The starting design is a 65-residue minibinder modelled against a bacterial phosphoglycerate mutase. All structures and changes in binding described here come from computation, not experiment.

Target sequence: MPTAFFITHPEVSVDPATPVPAWRLSDRGVTRMRAFAGCAVLSGLTSIWSSSEAKAIEAAGLLAAGFGLPVQVDEQLGENDRSATGFLPPVDFERVADAFFANPHESVCGWERALDAQDRVARAVFRILATHHDGDIAFVSHGGVGTLLLCKLLNAPVSRSRDQPFQGHFFAFCLPGCKIIHEWQPIAER

Starting design: MKITDVNLKDKDREIYSKMSDEELKEYLRKHGGSIELESKDGLVVVVTVVEDIIDVFLVKFKKKR

In silico complex, binder last:
């Protein structure tokens, strides 16, 4: 039974002097991703896709290196566009993120609307799946759009209650019907 | 994957495939921890060092709409 894995990048190194899209994985993030790449659940992978953000490509690359597969990049797998605020301190970020999920029809603080981000990432995933033939497939992307896609595949309203508890998780769904097998699980111990 | 597994362009193959693992790690550290090369097939080849481990992977970018 072919399986699709939606995987979020693990922990990044926070650098306030650099734009958020340029942040790289932390050493801990790299270690957790290397551990995940060795898990038997992924042994059937034949295709690996990533958003165009540096941290996602790096995470996908760590996964791909173990399988000898190229990382295929599709920018439409990107996180909801948060460029209107740039870096936010953690307390402010959490307040804006709560509002983003709570008001999916609205542009919260200039961010891409949650429903627009959901439609964008779902269309990208389904377009890629339409070209996928055999074996398992991985999408390396981000927690915001990942939670939005999860809600859509569950036929549930947008809700932050289904969000990953920390960076570096995956959910899985069956192909071709896209039925959720399991919700967020950590790629490796925190 | 090792850098010797990649079909690098001839100039890059002569340079990077002849380095020992330790030489390559030191080179990468001097260049910010990673370098980008190109395969003969036109893929981006990323060579990175983190915590004394070298990872090599291929990236295939698609054109923007």
């Amino acid at each position: 039974m072919p399986t699709a894995f939606f995987i979020t990048h693990p922990e990044v190194s926070v650098d306030p002097a650099t734009p958020v899209p340029a942040w790289r994985l932390s050493d801990r993030g790299v270690t957790r991703m290397r551990a995940f790449a060795g898990c038997a659940v992924l042994s059937g992978l034949t295709s690996i896709w990533s958003s165009s953000e540096a941290k996602a490509i790096e995470a996908a690359g760590l996964l791909a290196a173990g399988f000898g597969l190229p990382v295929q990049v599709d920018e439409q797998l990107g996180e909801n566009d948060r460029s209107a605020t740039g870096f936010l301190p953690p307390v402010d970020f959490e307040r804006v993120a709560d509002a983003f999920f709570a008001n999916p029809h609205e542009s919260v603080c200039g961010w891409e609307r949650a429903l627009d981000a959901q439609d964008r990432v779902a269309r990208a995933v389904f377009r890629i799946l339409a070209t996928h033939h055999d074996g398992d497939i991985a999408f390396v992307s981000h927690g915001g759009v990942g939670t939005l896609l999860l809600c859509k595949l569950l036929n549930a309203p947008v809700s932050r209650s289904r969000d990953q508890p920390f960076q570096g998780h995956f959910f899985a769904f069956c192909l071709p019907g896209c039925k959720i097998i399991h919700e967020w699980q950590p790629i490796a111990e925190r | 994957m090792k850098i010797t597994d990649v079909n690098l362009k001839d100039k890059d193959r002569e340079i990077y495939s002849k380095m020992s693992d330790e030489e390559l790690k030191e080179y990468l550290r001097k260049h910010g921890g990673s370098i980008e090369l190109e395969s003969k097939d036109g893929l981006v080849v990323v060579v990175t060092v983190v915590e004394d481990i070298i990872d090599v992977f291929l990236v295939k970018f698609k054109k923007k709409r």

The binder's third strand pairs with a target strand, through backbone hydrogen bonds from Leu58 and Lys60 to target Val71 and Val73. Binder Phe57 lies against helical Gly61 of the target, while binder Val59 and Phe61 meet target Ile57. Target Arg34 forms a salt bridge with binder Asp55 and a hydrogen bond with the backbone of binder Val50.

## Variant 1: positions 53 and 57

Ile53Tyr and Phe57His alter two third-strand residues, which touch target Arg34 and Gly61 respectively. Computed binding goes down sharply, and the binder cannot be placed reliably. Added bulk at 53 or a more polar ring at 57 could each be responsible.

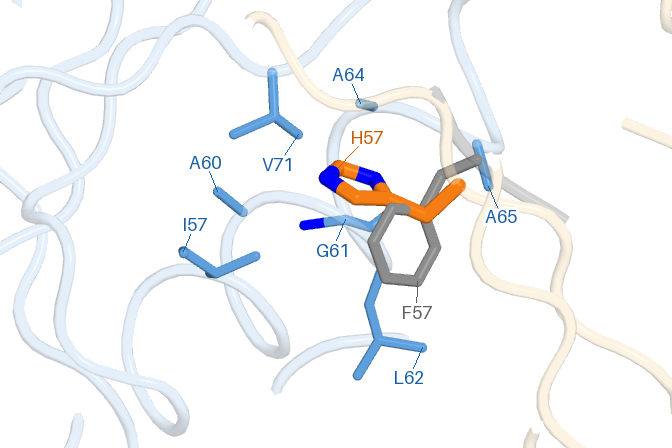
Phe57His, overlaid on the earlier pose near target Ile57, Gly61 and Ala65, with the old side chain gray, the new one orange and target residues blue. Throughout, dashed lines are the polar contacts of just the one model drawn; only those that persist from model to model count as bonds in the text.

## Variant 2: position 57

Phe57Asn puts a small amide in place of the ring over target Gly61. The result is a large drop in computed binding, with no dependable pose. Glycine leaves a shallow hollow on a helix, which a broad ring probably covers much better than asparagine can.

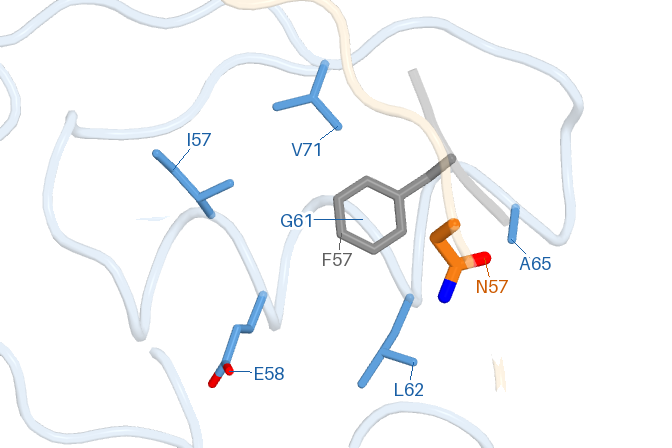
Phe57Asn beside target Gly61, Leu62 and Ala65.

## Variant 3: positions 57 and 61

Phe57Ala and Phe61Ser replace two binder rings, one on target Gly61 and the other against target Ile57 and Val73. Computed binding falls steeply, and the binder's placement becomes uncertain. Lost nonpolar contact is the likely cause, though the share of each swap is unknown.

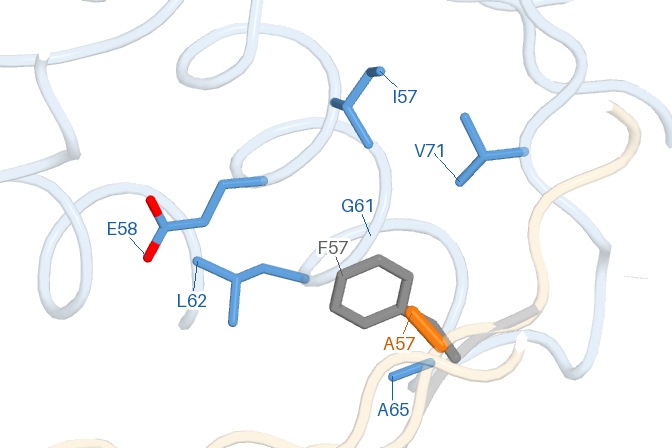
Phe57Ala, overlaid on the earlier pose, with target Ile57, Gly61 and Val71.

## Variant 4: position 53

Ile53Phe exchanges the branched side chain resting on target Arg34 for a ring. This sends computed binding far down. No reliable pose remains to explain why, but the site may prefer the compact shape of isoleucine, which also suits a strand.

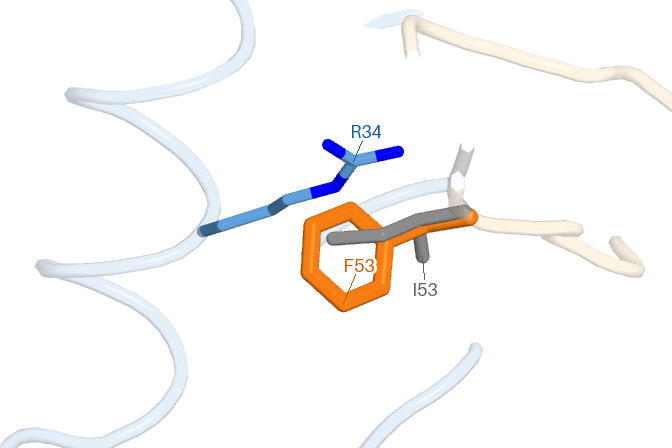
Ile53Phe, overlaid on the earlier pose, next to target Arg34.

## Variant 5: positions 34 and 48

Ser34Arg and Thr48Arg place arginines on the binder's first and second strands. The serine has no lasting target contact, and the threonine only grazes target Arg24. Computed binding goes up, making this the best design so far, and both swaps are carried forward.

Each arginine forms a salt bridge with target Glu58. Binder Arg48 also leans on target Leu62, and binder Arg34 on target Arg24 despite their like charges. Elsewhere, binder Lys64 loses its salt bridge to target Glu75. The longer reach and new charge pairing plausibly outweigh that loss, but neither swap can be credited alone.

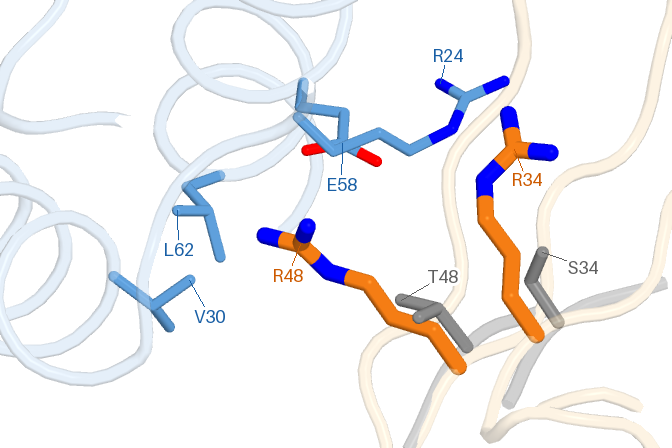
Thr48Arg and Ser34Arg among target Arg24, Val30, Glu58 and Leu62.

## Variant 6: position 59

Val59Asp introduces a carboxylate where the third strand meets target Ile57 and Val71. Computed binding drops far below that of the best design so far, leaving no trustworthy pose. Burying an unpaired charge between nonpolar side chains is probably costly, and aspartate is also a poor strand former.

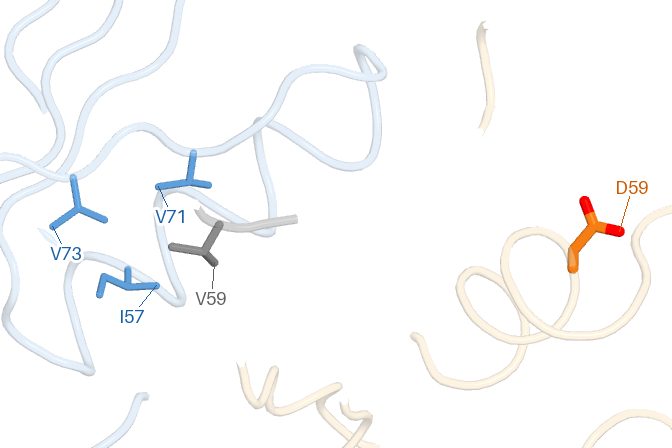
Val59Asp facing target Ile57, Val71 and Val73.

## Variant 7: positions 1 and 55

Met1Tyr changes the binder's first residue, which touches target Gly68, and Asp55Tyr replaces the acid that pairs with target Arg34 and contacts target Leu62. Together they bring computed binding down heavily, and the complex cannot be modelled with confidence. Removing the salt bridge may contribute, although the two effects are not separated here.

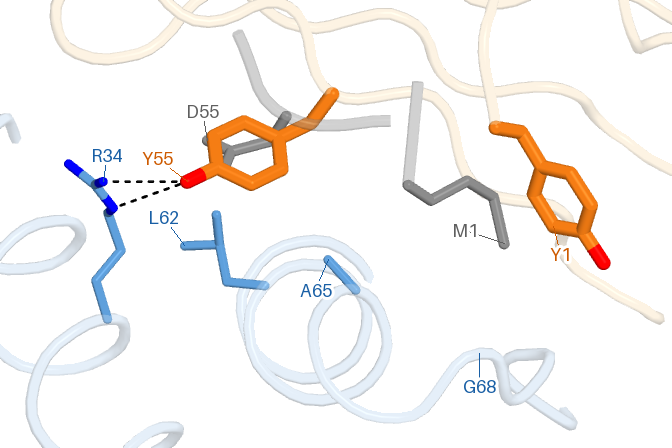
Asp55Tyr and Met1Tyr with target Arg34, Leu62, Ala65 and Gly68.

## Variant 8: position 33

Gly33Asn adds a side chain at a binder loop position with no persistent target contact. Computed binding is essentially unchanged, and the swap is not kept. The asparagine does not engage the target either, which probably explains the tolerance.

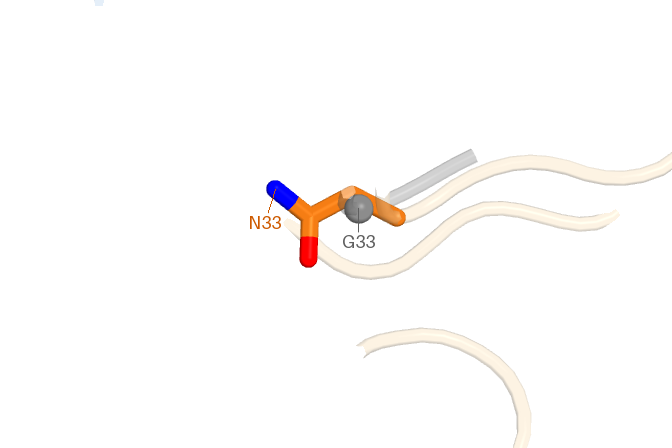
Gly33Asn, with no target residue near enough to show.

## Variant 9: position 55

Asp55Tyr now appears alone, replacing the acid beside target Arg34 and Leu62. Computed binding goes down. The tyrosine touches both residues and hydrogen-bonds to the arginine, but the salt bridge is gone. Binder Val50 loses its backbone bond to that arginine and its contact with target Asp27, and binder Ile53 no longer rests on the arginine. Aspartate thus seems to help organize several neighboring contacts.

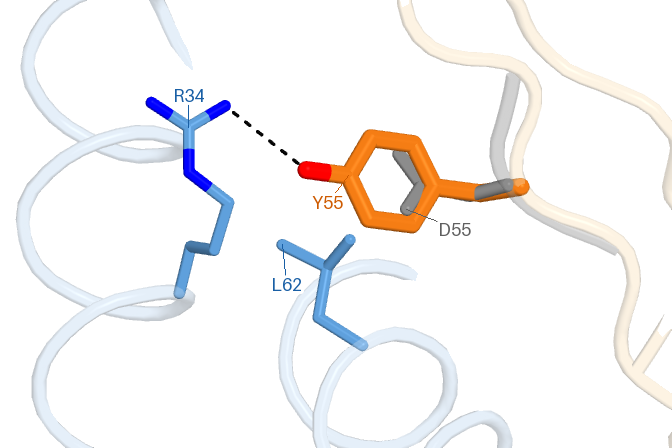
Asp55Tyr beside target Arg34 and Leu62.

## Variant 10: position 55 again

Asp55Trp substitutes the largest aromatic side chain for the same partner of target Arg34. The fall in computed binding is large. Tryptophan keeps the contact with target Leu62, but the arginine loses both its salt bridge and its bond to the binder's Val50 backbone. Unlike tyrosine, this ring offers the arginine no replacement hydrogen bond, which may explain the heavier penalty.

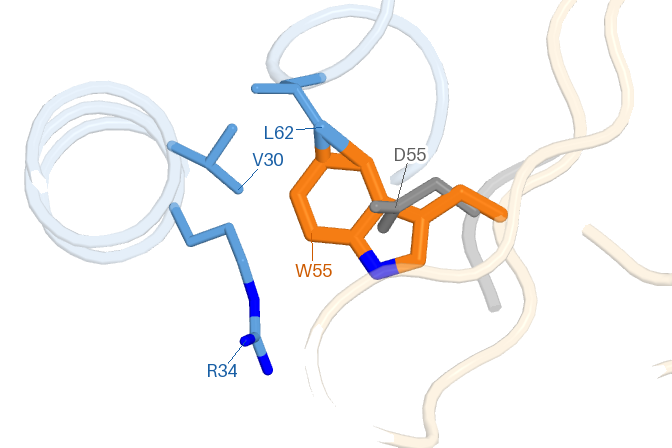
Asp55Trp with target Val30, Arg34 and Leu62.

## Variant 11: positions 34 and 59

Arg34Ser reverts the binder arginine that contacts target Arg24 and Glu58, while Val59Leu lengthens the side chain on target Ile57 and Val71. Computed binding goes down by a wide margin. The serine makes no stable contact; the leucine keeps both of valine's partners, but binder Phe61 comes away from target Ile57. The lost arginine contacts, crowding by leucine, or both could be at work.

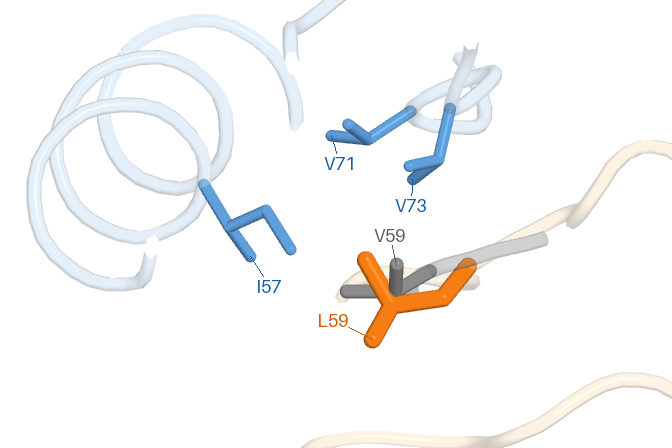
Val59Leu against target Ile57, Val71 and Val73.

## Variant 12: positions 34 and 55

Arg34Lys changes the binder residue touching target Arg24 and Glu58, and Asp55Tyr again replaces the partner of target Arg34. Computed binding declines. The lysine stays near the like charge of target Arg24 without bridging to Glu58, and the tyrosine repeats the contact changes of variant 9. Binder Glu51 gains a salt bridge to target Arg34, and binder Lys62 a backbone bond to target Val73. The decline resembles that from Asp55Tyr alone, so the lysine's effect is unclear.

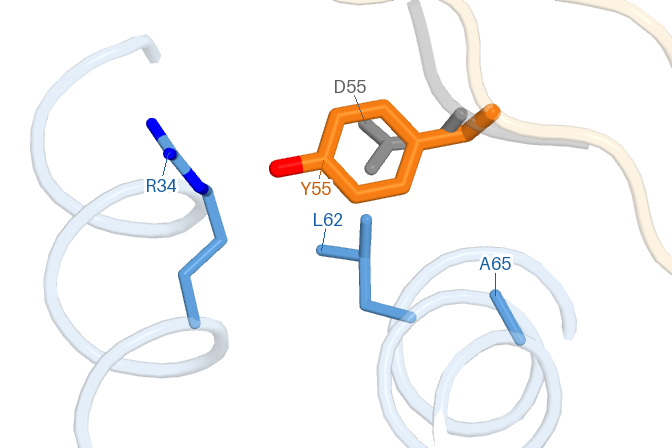
Asp55Tyr near target Arg34, Leu62 and Ala65.

## Variant 13: positions 57 and 62

Phe57Tyr adds a hydroxyl to the ring on target Gly61. Lys62Pro replaces a loop lysine that forms a salt bridge with target Asp74 but lies close to target Arg127. Computed binding rises, and both swaps join the best design so far.

Tyrosine still covers the glycine, and proline settles against target Val73. Proline may stiffen the loop and relieve charge repulsion, but the gain cannot be assigned to either swap.

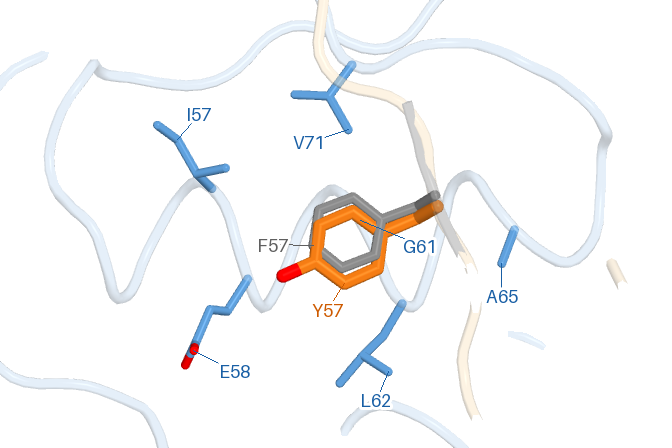
Phe57Tyr with target Glu58, Gly61, Leu62 and Ala65.

## Variant 14: positions 50 and 60

Val50Tyr enlarges a second-strand residue lying on target Asp27 and Val30, and Lys60Tyr changes one whose backbone pairs with target Val71 and Val73. With both in place, computed binding goes down. The backbone bonds at both positions persist, but Tyr50 lies on target Val30 and Arg34, leaving Asp27. Binder Ile53 loses a backbone bond to target Arg34, and binder Arg34 stops resting on target Arg24. Binder Met1 and Tyr57 gain contacts with target Ala65, apparently too little to compensate. Crowding at 50 is plausible, though not isolated.

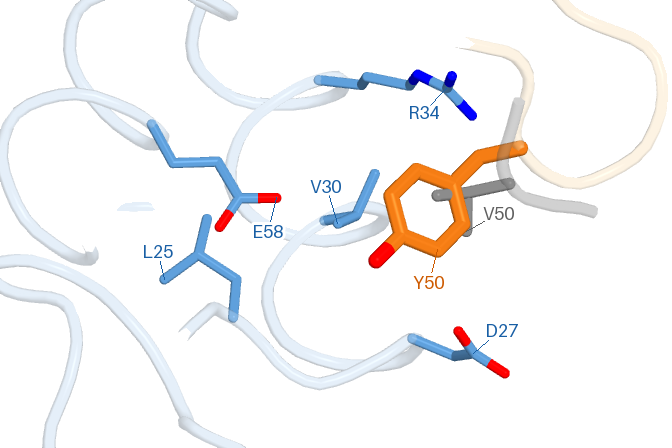
Val50Tyr among target Asp27, Val30 and Arg34.

## Variant 15: position 48

Arg48Phe replaces a binder arginine paired with target Glu58. Computed binding holds about level, so the best design so far keeps its arginine. The ring contacts target Val30 and Leu62, and binder Met1 gains a backbone bond to target Ala65. These contacts appear to offset the lost salt bridge.

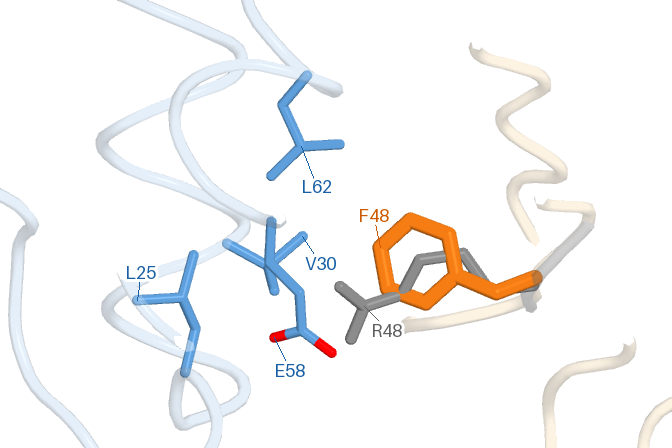
Arg48Phe with target Leu25, Val30, Glu58 and Leu62.

## Variant 16: positions 57 and 62 again

Tyr57Asn and Pro62Ile change the binder residues on target Gly61 and Val73, respectively. Computed binding plunges, and no convincing pose emerges. Asparagine at 57 has a similar effect alone in variant 2, so losing the ring is probably sufficient; the isoleucine cannot be judged.

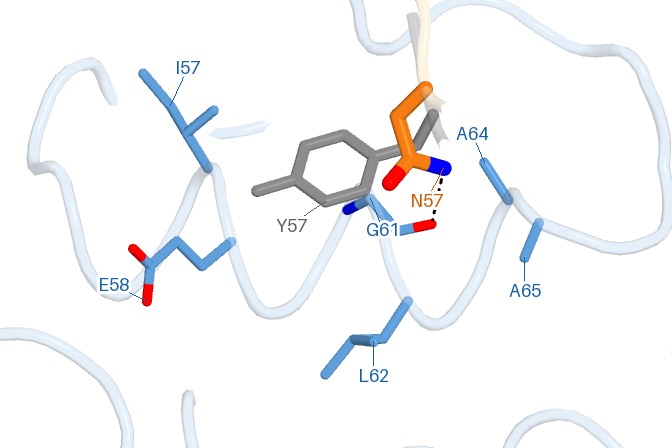
Tyr57Asn beside target Ile57, Gly61 and Ala65.

## Variant 17: position 48 again

Arg48Leu puts a medium-sized nonpolar side chain in place of the arginine bridging to target Glu58. Computed binding goes up, and the swap is kept. Leucine only brushes target Glu58 and Leu62, and binder Met1 gains its backbone bond to target Ala65. That bond also appears with phenylalanine, so the contacts do not explain the rise. Leucine may simply be easier to accommodate than either larger residue.

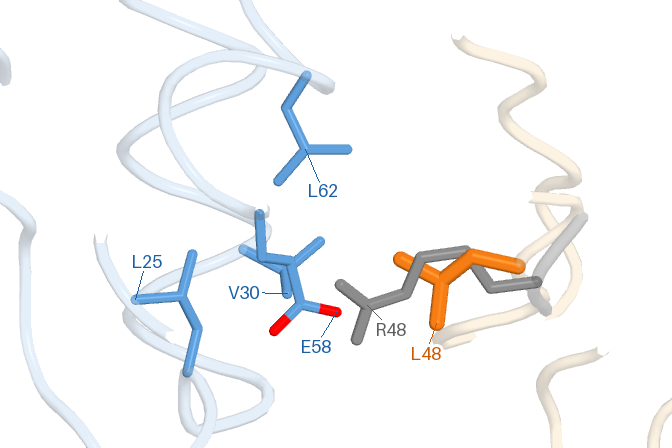
Arg48Leu with target Leu25, Val30, Glu58 and Leu62.

## The resulting design

Variant 17 is the best overall, with computed binding far above that of the start and a confidently modelled interface. It carries Ser34Arg, Thr48Leu, Phe57Tyr and Lys62Pro.

Final design: MKITDVNLKDKDREIYSKMSDEELKEYLRKHGGRIELESKDGLVVVVLVVEDIIDVYLVKFPKKR

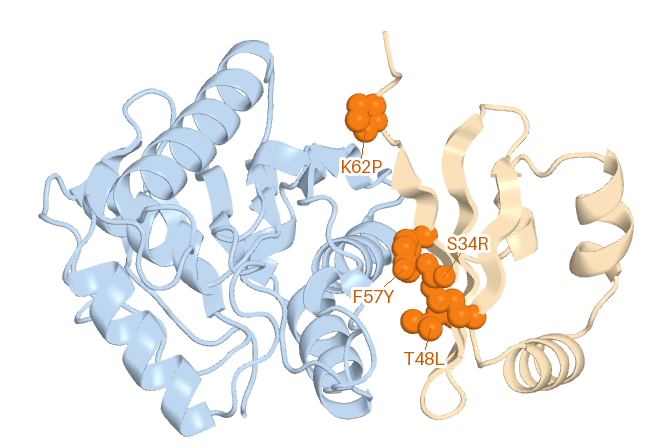
The whole final complex, with the target pale blue, the binder pale orange and side chains that differ from the start as orange spheres.

## What the target wants from a binder

The predictions favor a binder strand whose backbone at 58 and 60 pairs with target Val71 and Val73, with nonpolar side chains covering the adjacent helix. Binder position 57 needs a broad ring, phenylalanine or tyrosine, over target Gly61. Valine at 59 and phenylalanine at 61 cover target Ile57, and proline at 62, favored together with tyrosine at 57, adds contact with target Val73.

Around target Arg34, the preferred binder residues are aspartate at 55 for the salt bridge and compact, branched side chains at 50 and 53. Leucine does better than arginine or phenylalanine at binder position 48. Binder Arg34 remains against target Arg24, but neither salt bridge to target Glu58 survives in the final model, so that pairing appears dispensable.

The predictions argue against small or strongly polar replacements for the binder's ring at 57, an acid at 59, and aromatic bulk near target Arg34, most clearly at binder positions 53 and 55.